# Reviewing a minibinder against glyoxalase

The starting design is a 75-residue helical minibinder that sets its first two helices, and the loop between them, against a glyoxalase.

Target sequence: MTPSISGVEVLFVAGFGPIVSSLSASRACYLELLNLPLKPMPGNESYLNAEGLAGVKHFALWPLEQASQSCFGSDSWPADYPVPQGWLELEVVDLDAATQTLKQRGYPLLVDNRLEPWGQTVTRFLSPEGLLLGVTHTPWLRA

Starting binder: SNEEGLKRAEAKIQPIADVMIRYFRNQVEKNGMAKEDAYKMLRKITRGHVREDLKKYGLKGDVDAIADRLIAAFN

Predicted structure:
């Protein structure tokens, strides 16, 4: 029996986008200049997403205060962590295993295998570049 | 049996559906989300959970019917 090499197996990019601090500046860039088909998410007007944009299953401008609320339960991103400029979610085969592998490899987790109220489970950490990475289990994105 | 498997899958998903129902009700009541949009999202998400569990356990069933039962309390 061949031993397992890794508990992390990425299926696809579940989502990607900038983390934004000035919604007006970001609208000018992404909506007005680049013509991306971004719409406010119902129930969360500050979160602008584009369903159906080719090359990614979910693309969105994520306000920093909401990312901070997700990771730390506070609207303010803590000063002792680099401020992320973008977010990236990678859907994995087995989120429990991927989360355990990250812990075993010493990655500090900002979110630890948490089922969000909207039915997605996430584990989040910062990449070496300061990108807000997530490994995810998102059943409605799986075929 | 397949019927027993479907009942177990539905029972497993119901607590997740219940959490989501509370979340989307709150979005409607406090955050300006239209009830129709909340229902549409809730149904889409719940169907995903059902489909994945049926596939994982080799079960055959009506994904729509199961999802609709799971979220019936939302209305």
């Amino acid at each position: 029996m061949t031993p397992s090499i890794s508990g992390v197996e990425v299926l696809f990019v579940a989502g990607f986008g900038p983390i934004v601090s000035s919604l007006s500046a970001s609208r000018a860039c992404y909506l007005e200049l680049l013509n991306l088909p971004l719409k406010p998410m119902p129930g969360n007007e500050s979160y602008l997403n584009a369903e159906g944009l080719a090359g990614v299953k979910h693309f969105a401008l994520w306000p920093l205060e909401q990312a901070s609320q997700s990771c730390f339960g506070s609207d303010s991103w803590p000063a002792d962590y680099p401020v992320p400029q973008g977010w990236l979610e990678l859907e994995v085969v087995d989120l429990d295993a991927a989360t355990q592998t990250l812990k075993q490899r010493g990655y500090p987790l900002l979110v630890d295998n948490r089922l969000e109220p909207w039915g997605q489970t996430v584990t989040r950490f910062l990449s070496p570049e300061g990108l807000l990475l997530g490994v995810t289990h998102t059943p409605w994105l799986r075929a | 049996s397949n019927e027993e498997g479907l009942k177990r899958a539905e029972a497993k998903i119901q607590p997740i559906a219940d959490v989501m129902i509370r979340y989307f009700r709150n979005q409607v009541e406090k955050n300006g989300m239209a009830k129709e949009d909340a229902y549409k999202m809730l149904r889409k998400i719940t169907r995903g959970h059902v489909r994945e569990d049926l596939k994982k356990y080799g079960l055959k069933g009506d994904v729509d019917a199961i999802a609709d039962r799971l979220i019936a309390a939302f209305n």

On the binder's first helix, I16, V19, M20 and Y23 cover the target stretch from L115 to G119. Binder loop residues N31 and M33 meet target G43 and P42, respectively. On the second helix, K44 and I45 lean on target W140, while H49 and E52 touch target P139. H49 also hydrogen-bonds to the backbone of target G119, and E52 forms a salt bridge with target R142.

All structures and binding effects described here are inferred by computation, not observed in experiments. Each variant is built on the best design so far and compared with it, and every swap is in the binder.

## 1. V19W

V19W is predicted to be severely damaging. The first-helix valine rests against target P117, whereas the tryptophan variant has no reliably modelled binding position. A large indole probably cannot fit where a short branched side chain meets the proline ring.

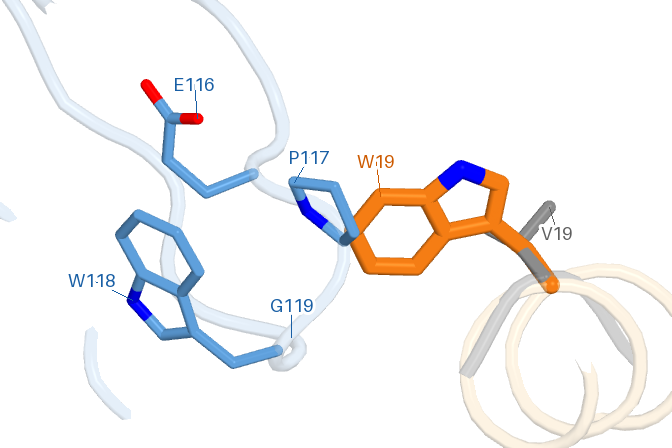
V19W is overlaid on the earlier pose near target P117 and W118, with the old side chain gray, the new one orange and target residues blue. Each close-up shows one of several predicted models, with close polar atoms joined by dashes; the text goes by what most predictions agree on, which may be fewer bonds.

## 2. M20L

M20L underperforms the starting design by a wide margin in silico. The methionine lies against target W118 and G119, and with leucine the binder's placement becomes uncertain. Both side chains are hydrophobic, which suggests that methionine's reach and unbranched shape matter here.

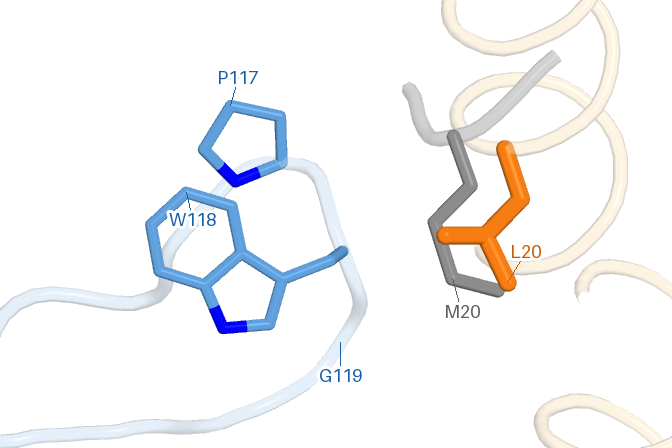
M20L is shown beside target P117, W118 and G119.

## 3. M20Y

Tyrosine at the same position, M20Y, is predicted to be highly damaging. No dependable arrangement replaces the methionine's fit against target W118 and G119. A rigid ring, like a branched chain, may be unable to follow the surface as flexible methionine does.

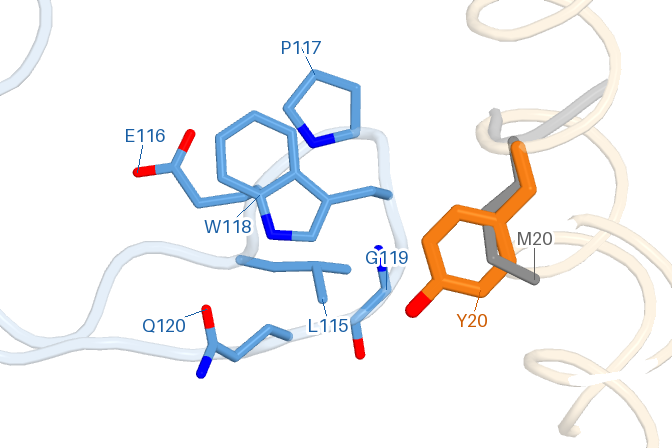
M20Y is superimposed on the earlier pose along target L115 through Q120.

## 4. Y23V+H49I

The pair Y23V+H49I greatly underperforms in silico. It removes the tyrosine ring from target P117 and W118, along with the histidine that touches target P139 and hydrogen-bonds to the G119 backbone. Neither replacement has a ring or a hydrogen-bonding side chain, and the complex is no longer modelled with confidence. Either swap, or both, could be responsible.

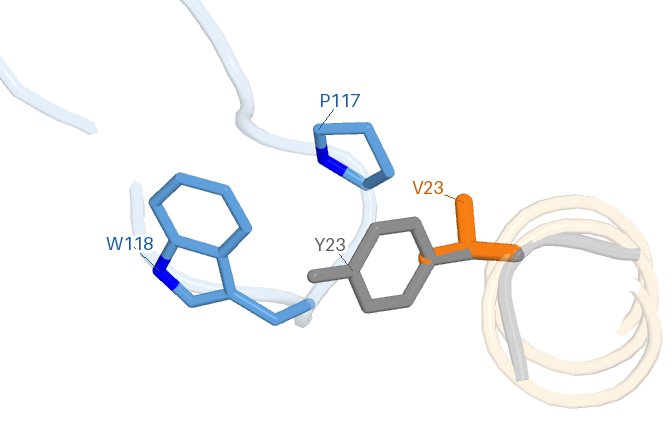
Y23V is overlaid on the earlier pose beside target P117 and W118.

## 5. I16F

I16F is predicted to be strongly damaging. The first-helix isoleucine meets L115 on a target strand, a typical pairing of aliphatic side chains. Phenylalanine leaves the docking unresolved, perhaps because its longer, flat side chain pushes the helix away.

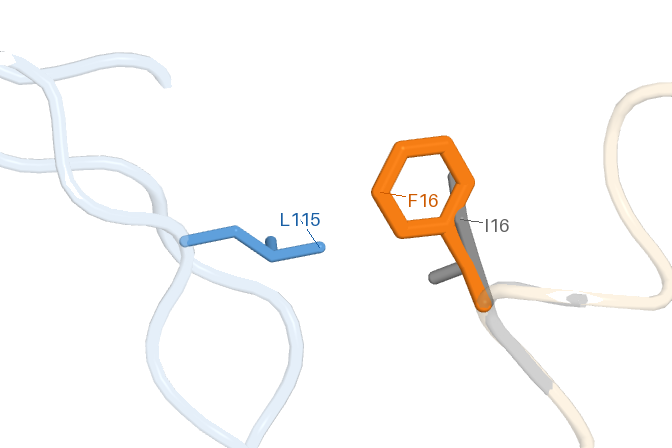
I16F is placed on the earlier pose next to target L115.

## 6. G48F

With G48F, the binder underperforms heavily in silico. The second-helix glycine only grazes target P139 and W140, yet putting a ring there leaves no credible bound arrangement. Having no side chain may be what lets the helix approach this part of the target.

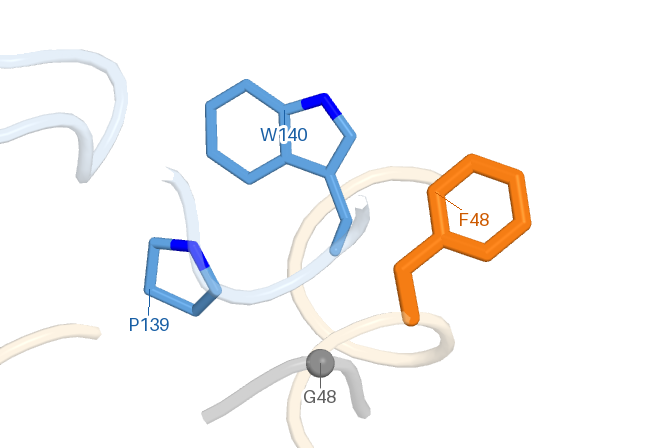
G48F is shown with target P139 and W140.

## 7. Q27I

Q27I is predicted to be tolerated, with essentially no change. The first-helix glutamine brushes target G43, and isoleucine makes similarly faint contact with target P42 and G43. Neither seems to engage this loop enough to make a difference, and the swap is not kept.

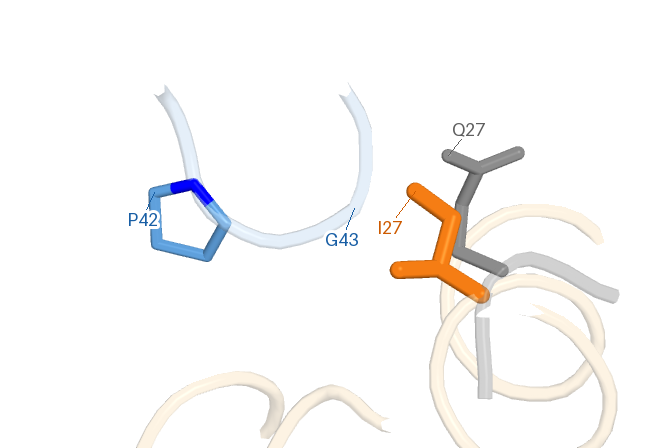
Q27I appears beside target P42 and G43.

## 8. I45W

A large loss follows from I45W, which underperforms the starting design in silico. Isoleucine sits against target W140, but the tryptophan variant cannot be placed with any certainty. Two indoles can stack in principle, though there may be too little room for that here.

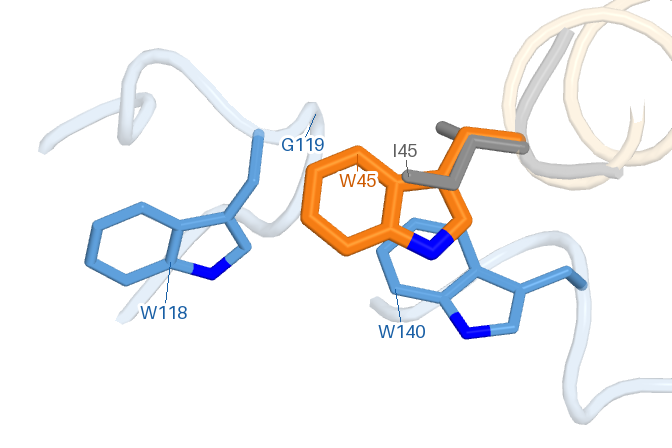
I45W is overlaid on the earlier pose among target W118, G119 and W140.

## 9. Y23F+G48N

Together, Y23F+G48N are predicted to be very damaging. One swap takes the hydroxyl from the ring lying on target P117 and W118, and the other adds an amide near target P139 and W140. No trustworthy complex results. Crowding at position 48 would agree with G48F, but a role for the hydroxyl cannot be excluded.

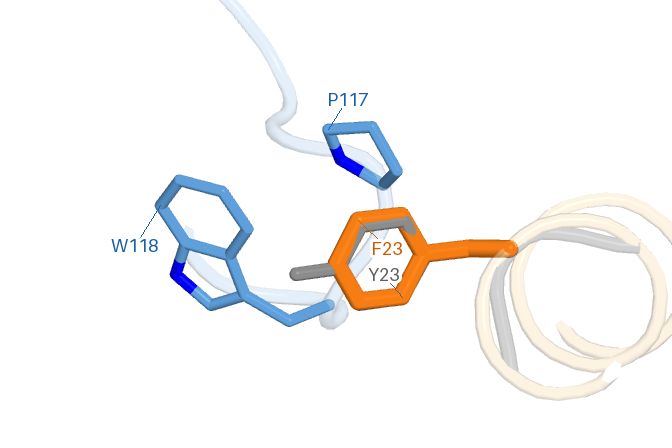
Y23F is superimposed on the earlier pose by target P117 and W118.

## 10. G48Y

G48Y underperforms sharply in silico. Glycine's light touch on target P139 and W140 gives way to an undefined binding mode. The ring fares poorly with or without a hydroxyl, which points to a lack of space. The starting design remains the best design so far.

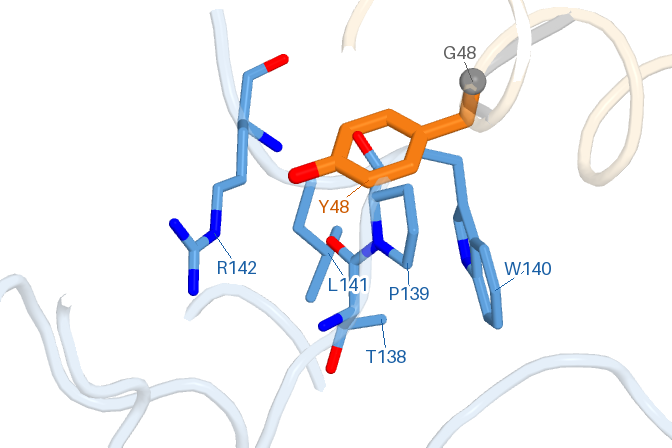
G48Y is laid onto the earlier pose alongside target T138 through R142.

## 11. D37E

D37E is predicted to be tolerated but brings no gain. The second-helix aspartate has no lasting contact with the target, while glutamate, one methylene longer, reaches target P42. This added contact apparently contributes little, and D37 stays.

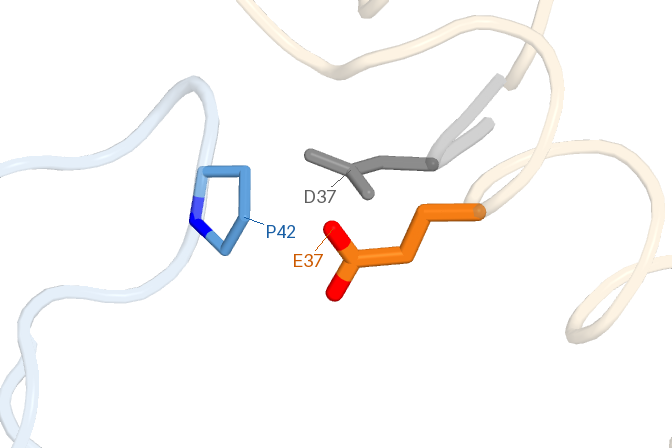
D37E is shown near target P42.

## 12. E52Y

E52Y outperforms the starting design by a wide margin in silico. Glutamate touches target P139 and pairs with the charge of target R142. Tyrosine gives up the salt bridge and lies against target H137, P139 and R142, while binder H49 gains contact with target W140.

An exposed salt bridge is often worth little because water competes for both charges. A broad ring against histidine, proline and arginine plausibly buries more useful surface. E52Y is carried forward.

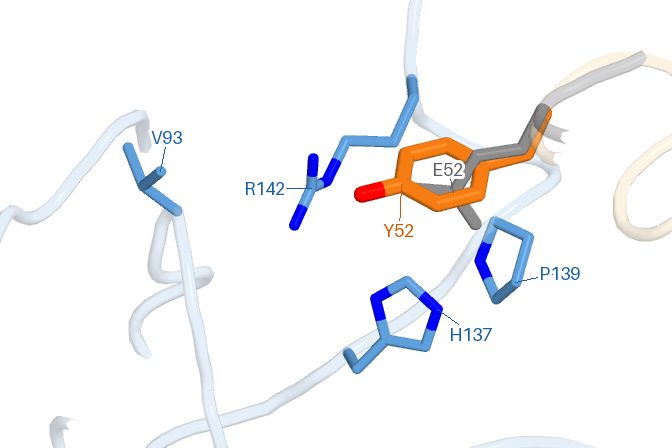
E52Y is shown among target V93, H137, P139 and R142.

## 13. Q27M+V63I

Adding Q27M+V63I is predicted to be advantageous. In the E52Y design, binder Q27 hydrogen-bonds to the backbone of target G43. Methionine rests against that glycine instead, and binder N31 picks up a hydrogen bond to its backbone. Position 63, on the third helix, makes no persistent target contact before or after.

The rearrangement around G43 is a plausible cause, but an effect of V63I on the binder's own fold cannot be separated from it. Both swaps are kept.

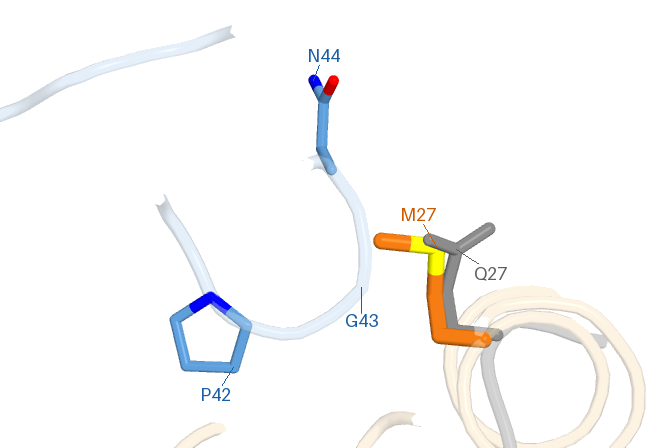
Q27M appears beside target P42, G43 and N44.

## 14. I45M

I45M is predicted to be tolerated, finishing level with the best design so far. Methionine preserves the contact with target W140, although binder Y52 loses its contact with target P139. A flexible chain seems to fit here without adding anything, and the swap is not retained.

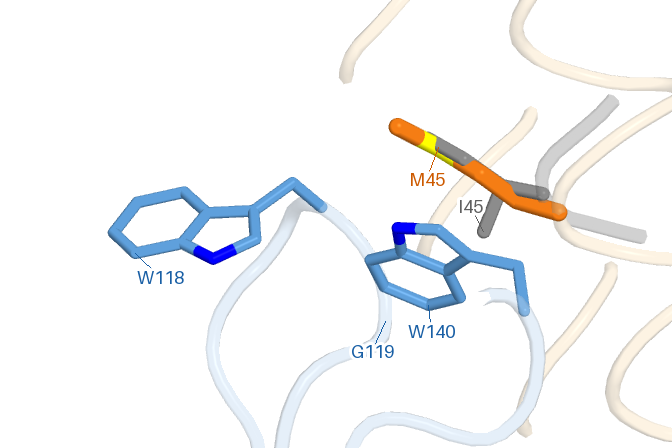
I45M is shown with target W118, G119 and W140.

## 15. I45K

The I45K variant outperforms the best design so far in silico. Lysine lies against target W140 just as isoleucine does, so the contacts alone do not explain the gain. Since the similarly flexible methionine makes no difference, the positive charge may help, possibly through a cation–π interaction with the indole. I45K joins E52Y, Q27M and V63I.

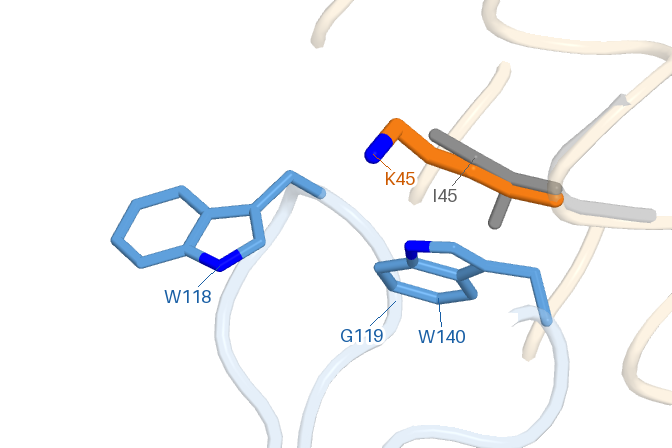
I45K is shown near target W118, G119 and W140.

## 16. K45I+Y52L

K45I+Y52L is predicted to be severely damaging. The restored isoleucine touches target W118 and W140, and leucine meets target P139 and R142 where tyrosine, in the best design so far, meets H137 and R142. Binder H49 loses target W140, while binder R51 gains a hydrogen bond to the backbone of target A143.

Undoing I45K probably accounts for some of the loss, and removing the ring may add to it, but Y52L is not tested alone. K45 and Y52 stay.

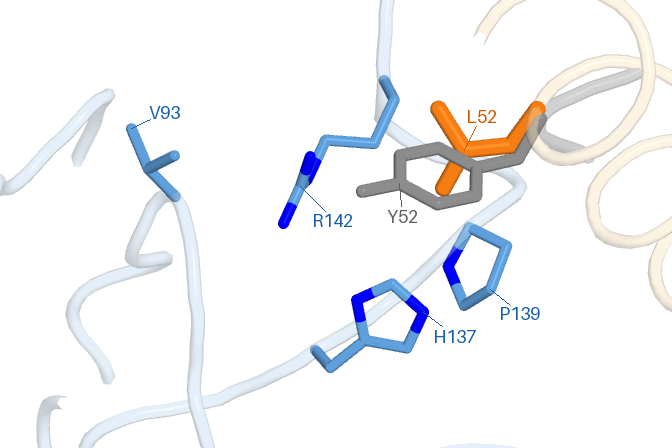
Y52L is shown among target V93, H137, P139 and R142.

## 17. H49Y

The swap H49Y is predicted to be tolerated, with no net effect. Tyrosine reproduces histidine's hydrogen bond to the target G119 backbone and its contacts with target P139 and W140. Binder V19 also reaches target L115, and binder K45 hydrogen-bonds to the backbone of target W118, without evident benefit. Either polar ring appears able to do the job, and H49 is retained.

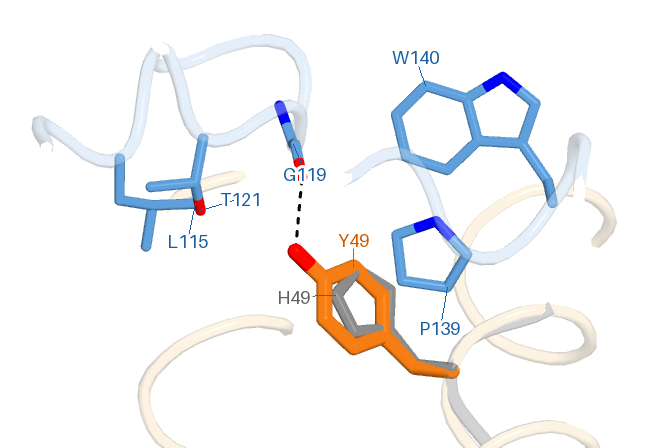
H49Y appears with target L115, G119, T121, P139 and W140.

## 18. G48D

In silico, G48D drastically underperforms the best design so far. Glycine skims target P139 and W140, and with aspartate no convincing complex emerges. Even a small side chain may crowd this spot, and shielding a carboxylate from water could add a further cost.

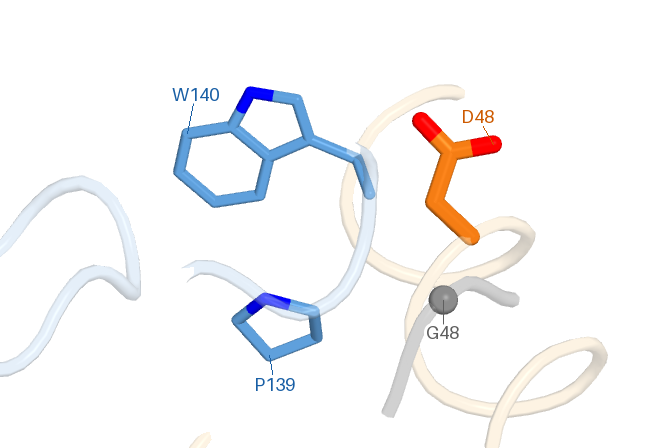
G48D is shown beside target P139 and W140.

## 19. K55W

K55W is predicted to be highly damaging. The second-helix lysine hydrogen-bonds to the backbone of target A143, the last residue of the sequence shown, whereas tryptophan finds no stable contact. A long, flexible amine probably suits this chain end better than a bulky ring, and K55 stays.

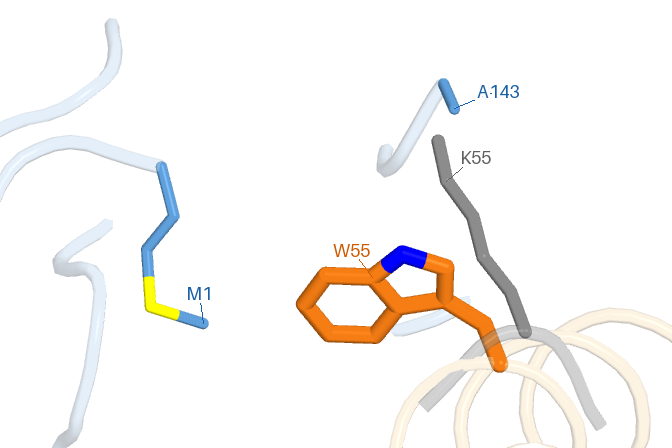
K55W is shown with target M1 and A143.

## The resulting design

The best design overall is variant 15, which carries Q27M+I45K+E52Y+V63I. It far outperforms the starting design in silico, and its interface is predicted with confidence.

Final binder: SNEEGLKRAEAKIQPIADVMIRYFRNMVEKNGMAKEDAYKMLRKKTRGHVRYDLKKYGLKGDIDAIADRLIAAFN

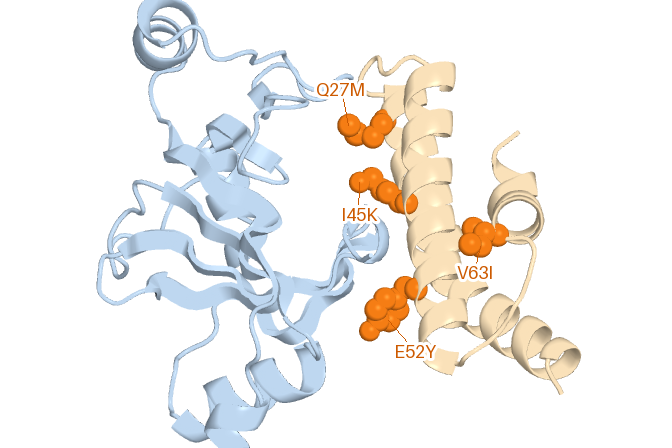
The whole final complex is shown with the target pale blue, the binder pale orange and the side chains that differ from the start as orange spheres.

## What this target wants from a binder

Along target L115 to G119, the predictions favor the first helix's original shapes: a branched aliphatic I16, a small V19 and a flexible M20. Aromatic swaps at all three are predicted to be very damaging, as is leucine at position 20. Binder Y23 covers target P117 and W118 and is sensible to keep, although it is changed only alongside other swaps.

Around target H137 to A143, the predictions favor tyrosine at binder position 52 over a salt-bridging glutamate, the clearest gain from a single swap. Position 45 does best with lysine against target W140, and accepts isoleucine or methionine but not tryptophan. Position 49 is well served by a ring that can hydrogen-bond to the target G119 backbone, either histidine or tyrosine. At position 55, lysine reaching the backbone of target A143 is strongly preferred to tryptophan.

At the target's P42 and G43 loop, the favored design uses binder M27 and M33 for nonpolar contact and N31 for a hydrogen bond to the backbone, though the evidence for M27 is shared with V63I.

Above all, the predictions argue against adding bulk where the surfaces already fit, and against replacing binder G48, since every variant with a side chain there fares far worse. An extra modelled contact is not enough reason to keep a swap, as D37E and H49Y both add contacts without improving predicted binding.